Biochemist: The target is a phage tail assembly protein: MSENKTTTTATAINNTERPSTSITLEEPIVRGATTIEALQLLRPRTADLRGLMLADVLNMKVDAMAALLPRITTPTLAVHEVNAMAPTDLVQCALGVAAFLVPKSAKQEEEQPA

The starting minibinder is: NSIYEDLDEVAEEIEEEEGGESSSLTRWQIRMIRNFFRSLLELFRKKKGIKVFSKEERKRIKKELRKLFRKALRELKRLVKKQSNDD

Structural biologist: All the structures and outcomes here are computed, and none is confirmed by experiment.

Biochemist: How would binding shift if the binder took on tryptophan in place of Leu25 and aspartate in place of Phe36?

Structural biologist: It would likely weaken sharply, so the starting design remains our reference. Leu25 lies against target Val102, Ala106 and Glu110, while Phe36 nestles among target Met60, Val62, Met65, Leu90, Val91 and Ala94. The mutant has no reliable placement. Burying a charge in that greasy pocket is plausibly costly, though either mutation could be responsible.

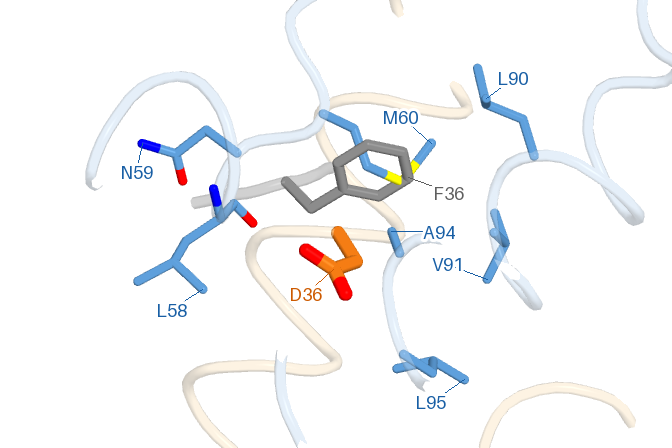
Aspartate (orange) in place of Phe36 (gray), with target residues including Met60, Leu90 and Val91 in blue. These views use one predicted model apiece and draw its polar contacts as dashes; only those that persist from model to model count as bonds in the text.

Biochemist: Would you expect lysine in place of Leu25 and tryptophan in place of Phe36 to loosen the binder's hold?

Structural biologist: Yes, the predicted hold loosens greatly. Again the binding geometry is uncertain. Lysine brings charge to a largely nonpolar contact, and tryptophan may be too big for the pocket, but I can't separate their effects.

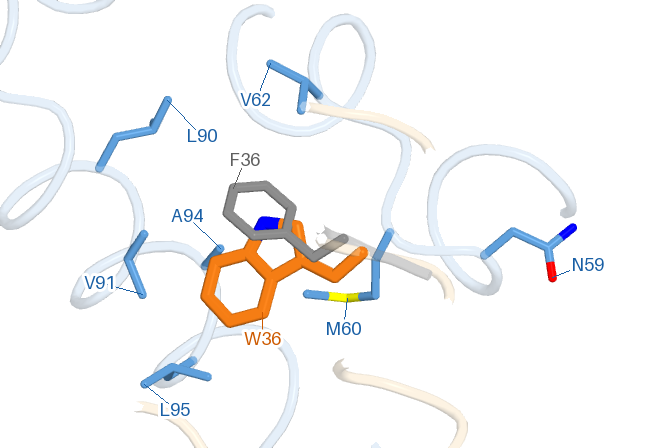
Tryptophan in place of Phe36, overlaid on the reference pose near target Met60, Val62 and Val91.

Biochemist: Does isoleucine in place of both Leu76 and Val80 improve recognition of the target?

Structural biologist: No, predicted recognition is far worse. In the reference, these helix 3 residues together cover target Leu95, Ala98, Ala99, Val102 and Lys107. No trustworthy arrangement emerges for the mutant. Both positions stay hydrophobic, which suggests that shape matters here.

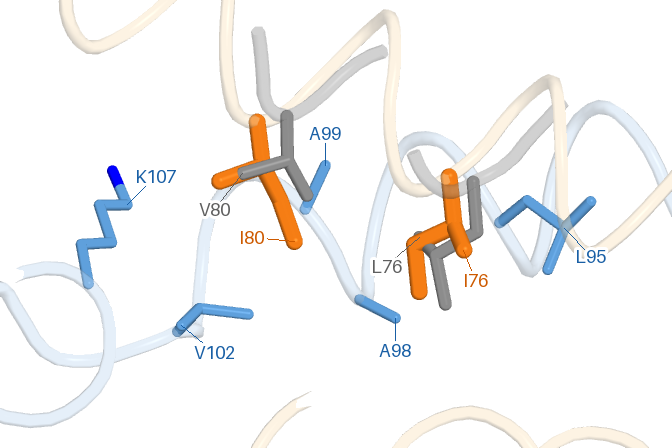
Isoleucine in place of Leu76 and Val80, near target Leu95, Ala99 and Val102.

Biochemist: Is tryptophan in place of Met32, with isoleucine in place of Gln83, an upgrade?

Structural biologist: No, a large predicted downgrade. Tryptophan keeps methionine's contacts with target Met60 and Ala98 and adds Ala94, while position 83 stays on target Ala99 and Phe100. Binder Leu25 loses target Ala106. The bulky ring may disturb how helix 2 sits, but neither mutation is isolated.

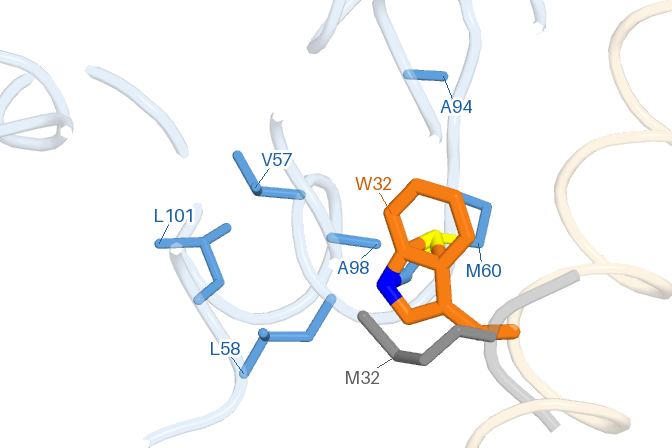
Tryptophan in place of Met32, near target Met60, Ala94 and Ala98.

Biochemist: How would binding shift with glutamate in place of Lys82 and tryptophan in place of Ser84?

Structural biologist: It would probably strengthen, and this design becomes the reference. Ser84, late in helix 3, only grazes the target, whereas tryptophan rests on target Val102 and Lys107. Position 82 has no stable partner either way. Hydrogen bonds also appear from binder Glu75 to target Gln92 and from binder Gln83 to the backbone of target Phe100. Extra buried surface may help, but the gain belongs to the pair.

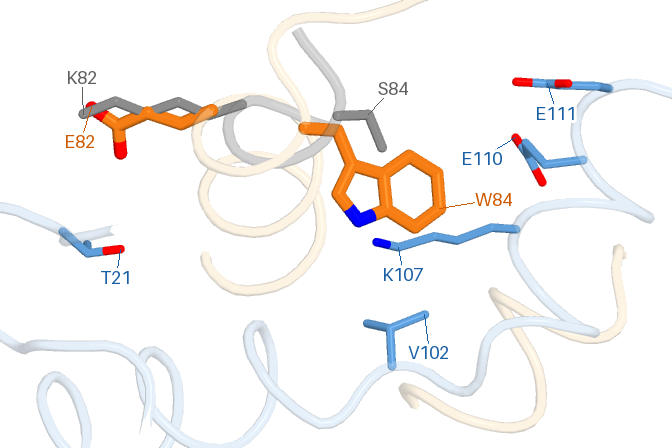
Glutamate in place of Lys82 and tryptophan in place of Ser84, near target Thr21, Val102 and Lys107.

Biochemist: Would you expect asparagine in place of Ser24 to loosen the hold?

Structural biologist: No, the modelled hold is about the same, and serine stays. Both small polar side chains hydrogen-bond to target Glu109, which may explain the tie, although binder Gln83 loses a bond to target Thr21.

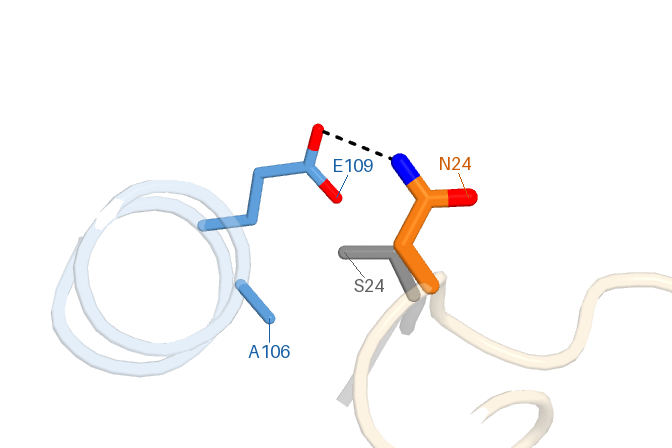
Asparagine in place of Ser24, near target Ala106 and Glu109.

Biochemist: Does valine in place of Gln83 confer better recognition?

Structural biologist: Yes, predicted recognition improves, making this the reference. Glutamine's hydrogen bonds to target Thr21 and the backbone of Gly96 and Phe100 disappear, but valine still sits against target Ala99 and Phe100, and binder Phe37 gains target Val91. Perhaps those bonds scarcely repay the cost of stripping water from glutamine, while a compact nonpolar group buries easily.

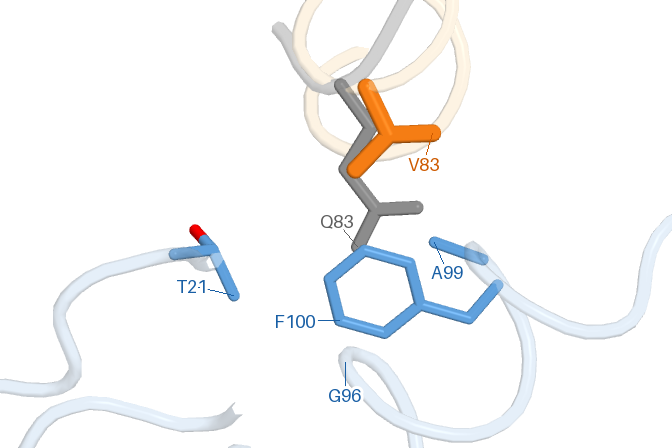
Valine in place of Gln83, near target Thr21, Ala99 and Phe100.

Biochemist: Is phenylalanine in place of Trp28, with tyrosine in place of Val83, an upgrade?

Structural biologist: No, a predicted downgrade. The smaller ring at 28 keeps target Val102 and Pro103 but gives up Ala98 and Leu101. Tyrosine keeps target Phe100 and trades Ala99 for Pro19 and Arg43, hydrogen-bonding to the latter. The new contacts may not make up for the lost hydrophobic ones.

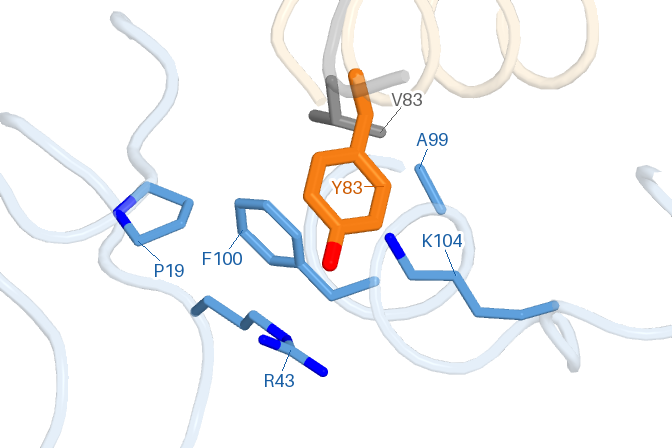
Tyrosine in place of Val83, near target Pro19, Arg43 and Phe100.

Biochemist: What happens to binding with aspartate in place of Leu43 and asparagine in place of Asp86?

Structural biologist: It would probably strengthen, and both mutations join the reference. Leu43 only brushes target Val62, and its replacement sits near target Asp63, a like charge. Position 86 goes from skimming target Ser20 to having no lasting contact. These contacts don't explain the gain.

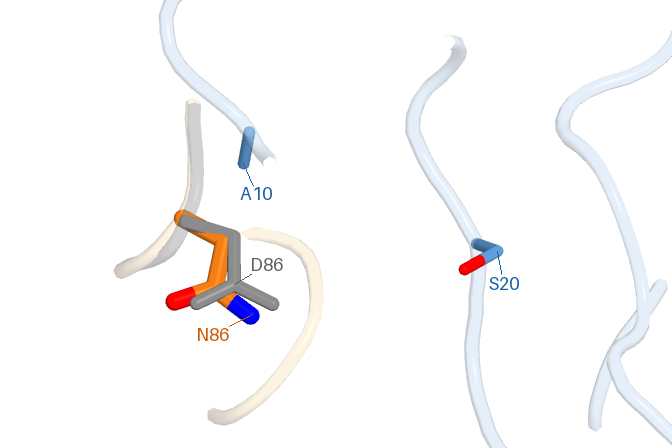
Asparagine in place of Asp86, near target Ala10 and Ser20.

Biochemist: Would leucine in place of Val80 loosen the hold?

Structural biologist: Yes, it is predicted to loosen severely. Leucine meets target Ala99 and Val102 just as valine does, but binder Leu25 loses target Val102. I infer that the longer side chain crowds a spot where both binder helices meet the target.

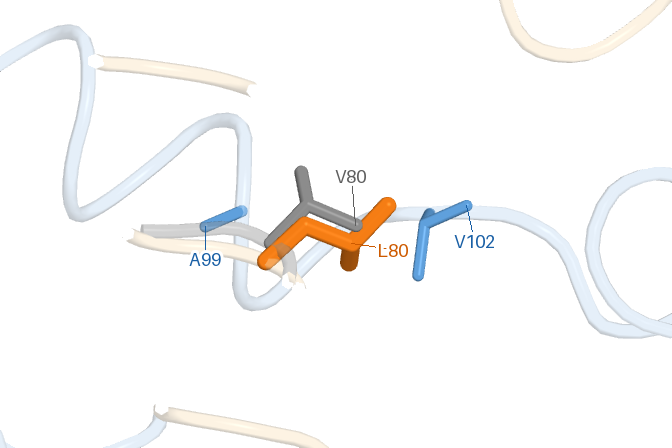
Leucine in place of Val80, near target Ala99 and Val102.

Biochemist: Does leucine in place of Phe36 improve recognition?

Structural biologist: No, computed recognition is essentially unaffected, so phenylalanine stays. Leucine retains target Met60, Val91 and Ala94 without reaching Val62, Met65 or Leu90, and binder Asn35 picks up target Met60. A smaller hydrophobic residue apparently fills enough of this pocket.

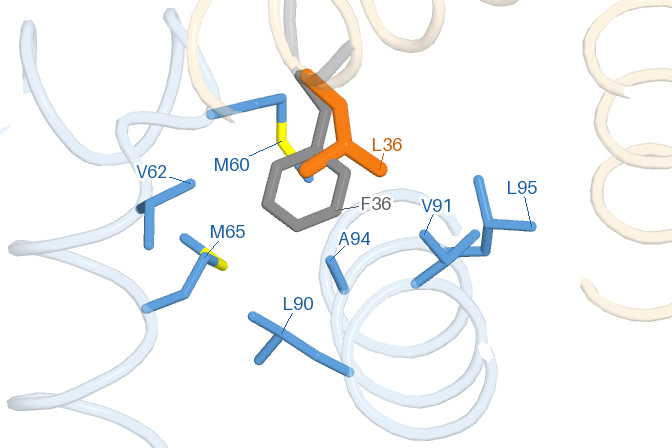
Leucine in place of Phe36, near target Met60, Val91 and Ala94.

Biochemist: Is tyrosine in place of Asp87 an upgrade?

Structural biologist: No, more of a sidegrade in the prediction, and the reference stands. The binder's last residue exchanges salt bridges with target Arg43 and Lys107 for a glancing touch on target Pro19. Ion pairs at a chain end may be worth little, since water competes for them.

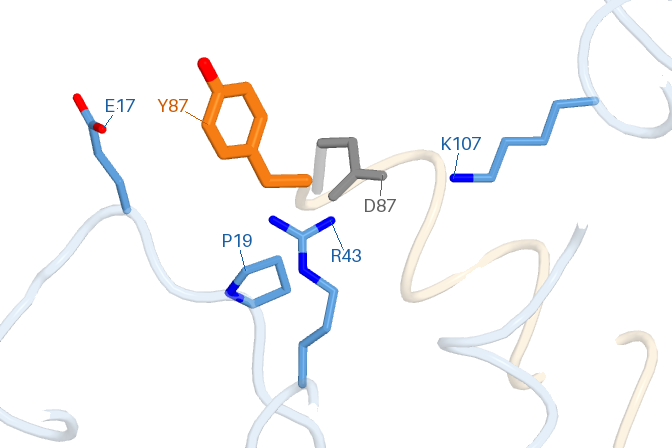
Tyrosine in place of Asp87, near target Pro19, Arg43 and Lys107.

Biochemist: How would binding respond to leucine in place of Ala72?

Structural biologist: It would likely weaken a great deal. Alanine touches target Leu95, and leucine adds Val91. However, binder Phe36 loses target Val62 and Met65, and binder Ser39 loses its packing against target Val62, even as binder Glu42 gains a salt bridge to target Lys61. Added bulk on helix 3 seems to dislodge helix 2.

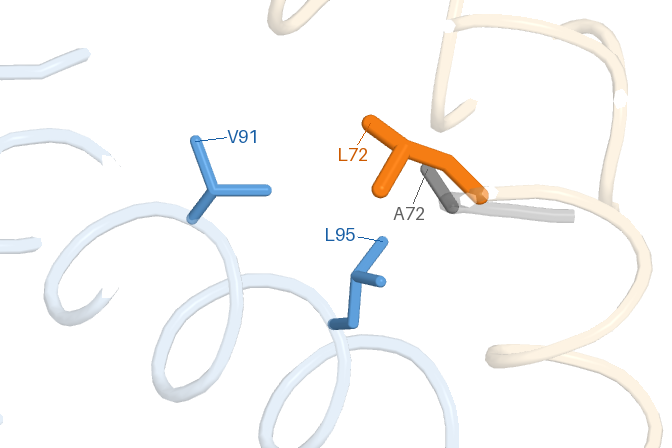
Leucine in place of Ala72, near target Val91 and Leu95.

Biochemist: Would you expect proline in place of Glu42 and methionine in place of Glu75 to loosen the hold?

Structural biologist: Yes, the predicted hold loosens. Methionine lies against target Gln92 and Leu95 but forfeits the hydrogen bond to Gln92, and binder Ala72 loses target Leu95. Position 42 gives up only a faint contact with target Lys61, yet proline may distort helix 2. Either could account for the loss.

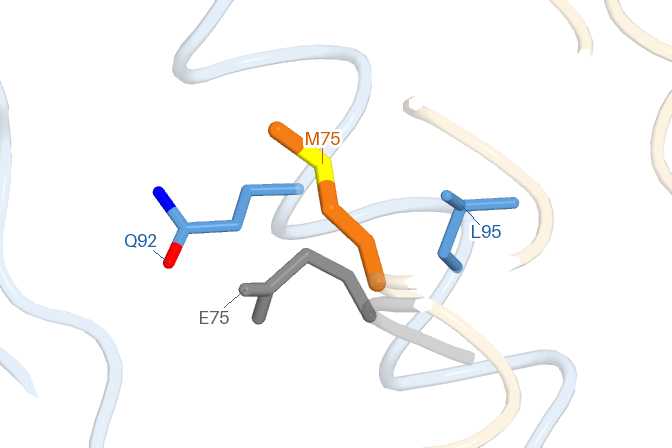
Methionine in place of Glu75, near target Gln92 and Leu95.

Biochemist: Do leucine in place of Glu42 and methionine in place of Leu76 improve recognition?

Structural biologist: No, modelled recognition worsens sharply. Leucine at 42 finds no consistent partner, while methionine keeps target Leu95 and Ala98 but loses Ala99. The branched Leu76 may fit that surface better, though this design cannot assign the blame.

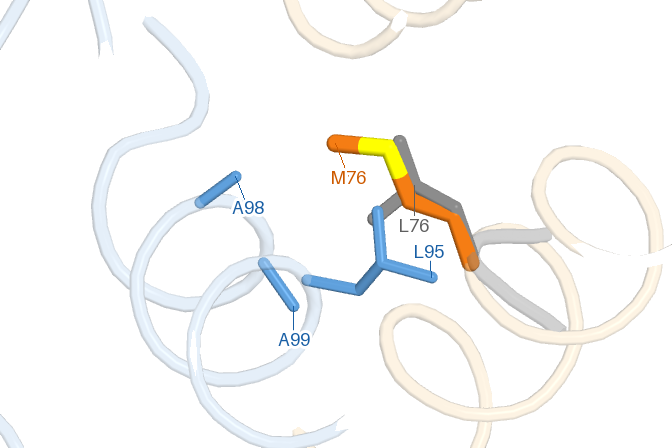
Methionine in place of Leu76, near target Leu95, Ala98 and Ala99.

Biochemist: Is alanine in place of Leu25, with leucine in place of Val80, an upgrade?

Structural biologist: No, a steep predicted downgrade. Alanine hardly reaches the target, and both positions lose target Val102. Despite some new contacts elsewhere, binder Trp28 loses target Ala98 and Leu101, and binder Ser24 its bond to target Glu109. Leucine at 80 is already damaging alone, so alanine's share is unclear.

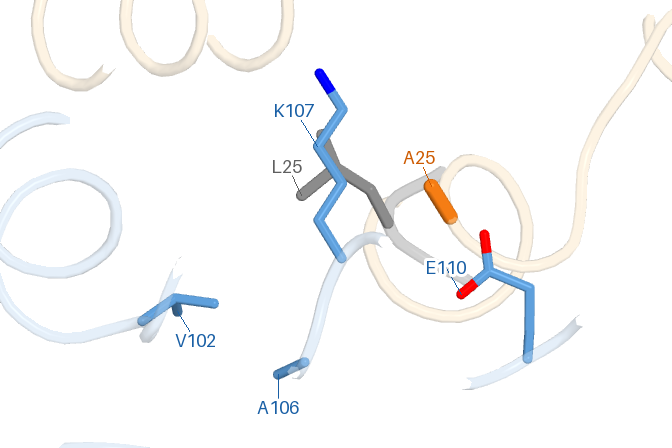
Alanine in place of Leu25, near target Val102, Ala106 and Glu110.

Biochemist: How would binding shift with valine in place of Leu40 and asparagine in place of Val83?

Structural biologist: It would likely weaken. Position 40 still touches target Val62. Asparagine stays against target Phe100 and hydrogen-bonds to target Thr21 and the Ala99 backbone, while binder Glu82 loses its own bond to that threonine. This fits a nonpolar preference at 83, though the shorter side chain at 40 may contribute.

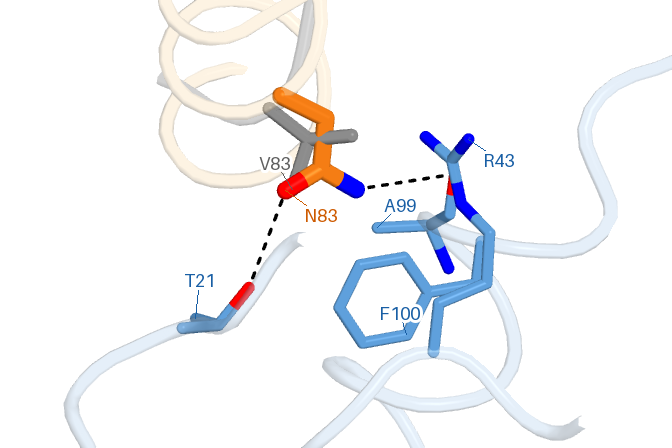
Asparagine in place of Val83, near target Thr21, Ala99 and Phe100.

Biochemist: Would aspartate in place of Glu82 loosen the hold?

Structural biologist: No, the expected hold is much the same, and glutamate stays. Either acid hydrogen-bonds to target Thr21, so the difference in length seems unimportant.

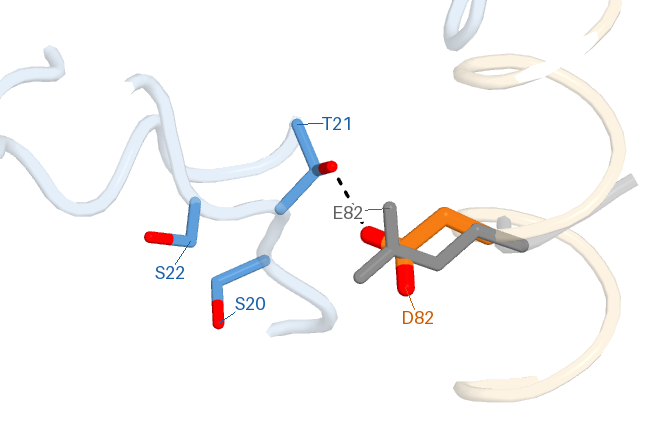
Aspartate in place of Glu82, near target Ser20, Thr21 and Ser22.

Biochemist: Do glycine in place of Leu25 and arginine in place of Lys71 confer better recognition?

Structural biologist: No, predicted recognition worsens. Arginine preserves the salt bridge to target Glu26. Glycine loses target Val102 and only skims Ala106 and Glu110, and binder Trp28 loses target Ala98. Missing packing and a floppier helix are plausible causes, though glycine isn't tested alone.

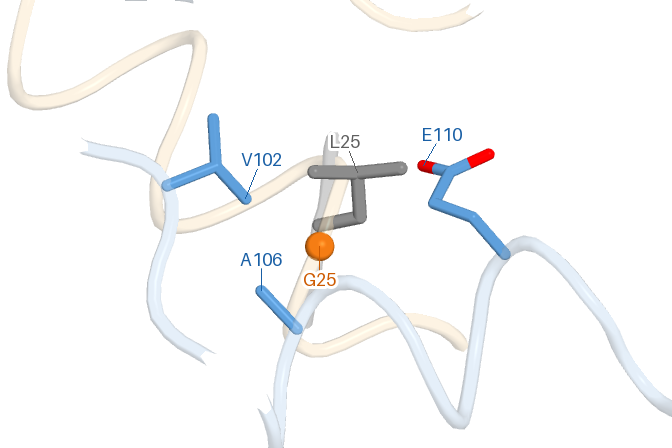
Glycine in place of Leu25, near target Val102, Ala106 and Glu110.

Biochemist: Which design comes out best overall?

Structural biologist: The one carrying Asp43, Glu82, Val83, Trp84 and Asn86. Its interface is confidently modelled, and it is predicted to bind far better than the starting design.

Its sequence is: NSIYEDLDEVAEEIEEEEGGESSSLTRWQIRMIRNFFRSLLEDFRKKKGIKVFSKEERKRIKKELRKLFRKALRELKRLVKEVWNND

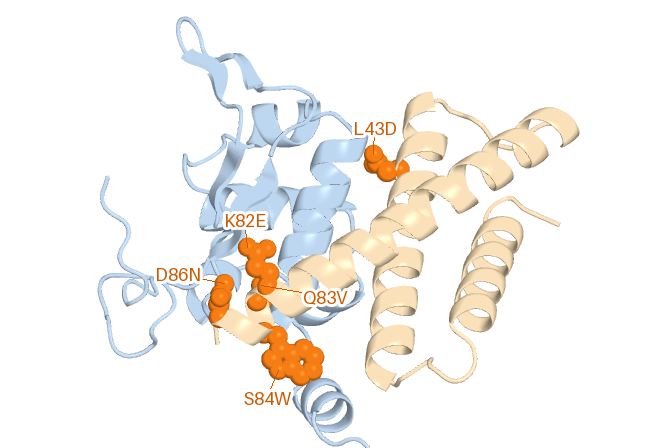
The final complex, with the target pale blue, the binder pale orange and the mutated side chains as orange spheres.

Biochemist: So what does this target want from a binder?

Structural biologist: The predictions favor two helices fitted closely to the hydrophobic surface around target Met60, Val62 and the stretch from Leu90 to Pro103. On binder helix 2, that means substantial nonpolar side chains: Leu25, Trp28, Met32, and phenylalanine or leucine at 36. On helix 3, they favor a small Ala72, a branched Leu76, compact valines at 80 and 83, and Trp84 together with Glu82. The polar rim at binder positions 24, 82 and 87 looks more forgiving.

The clearest thing to avoid is extra bulk at 72 or 80. Less certainly, because the mutations come in pairs, the predictions also disfavor replacing Leu25 or Leu76, shrinking Trp28, enlarging Met32, putting a charge or tryptophan at 36, and placing proline within helix 2.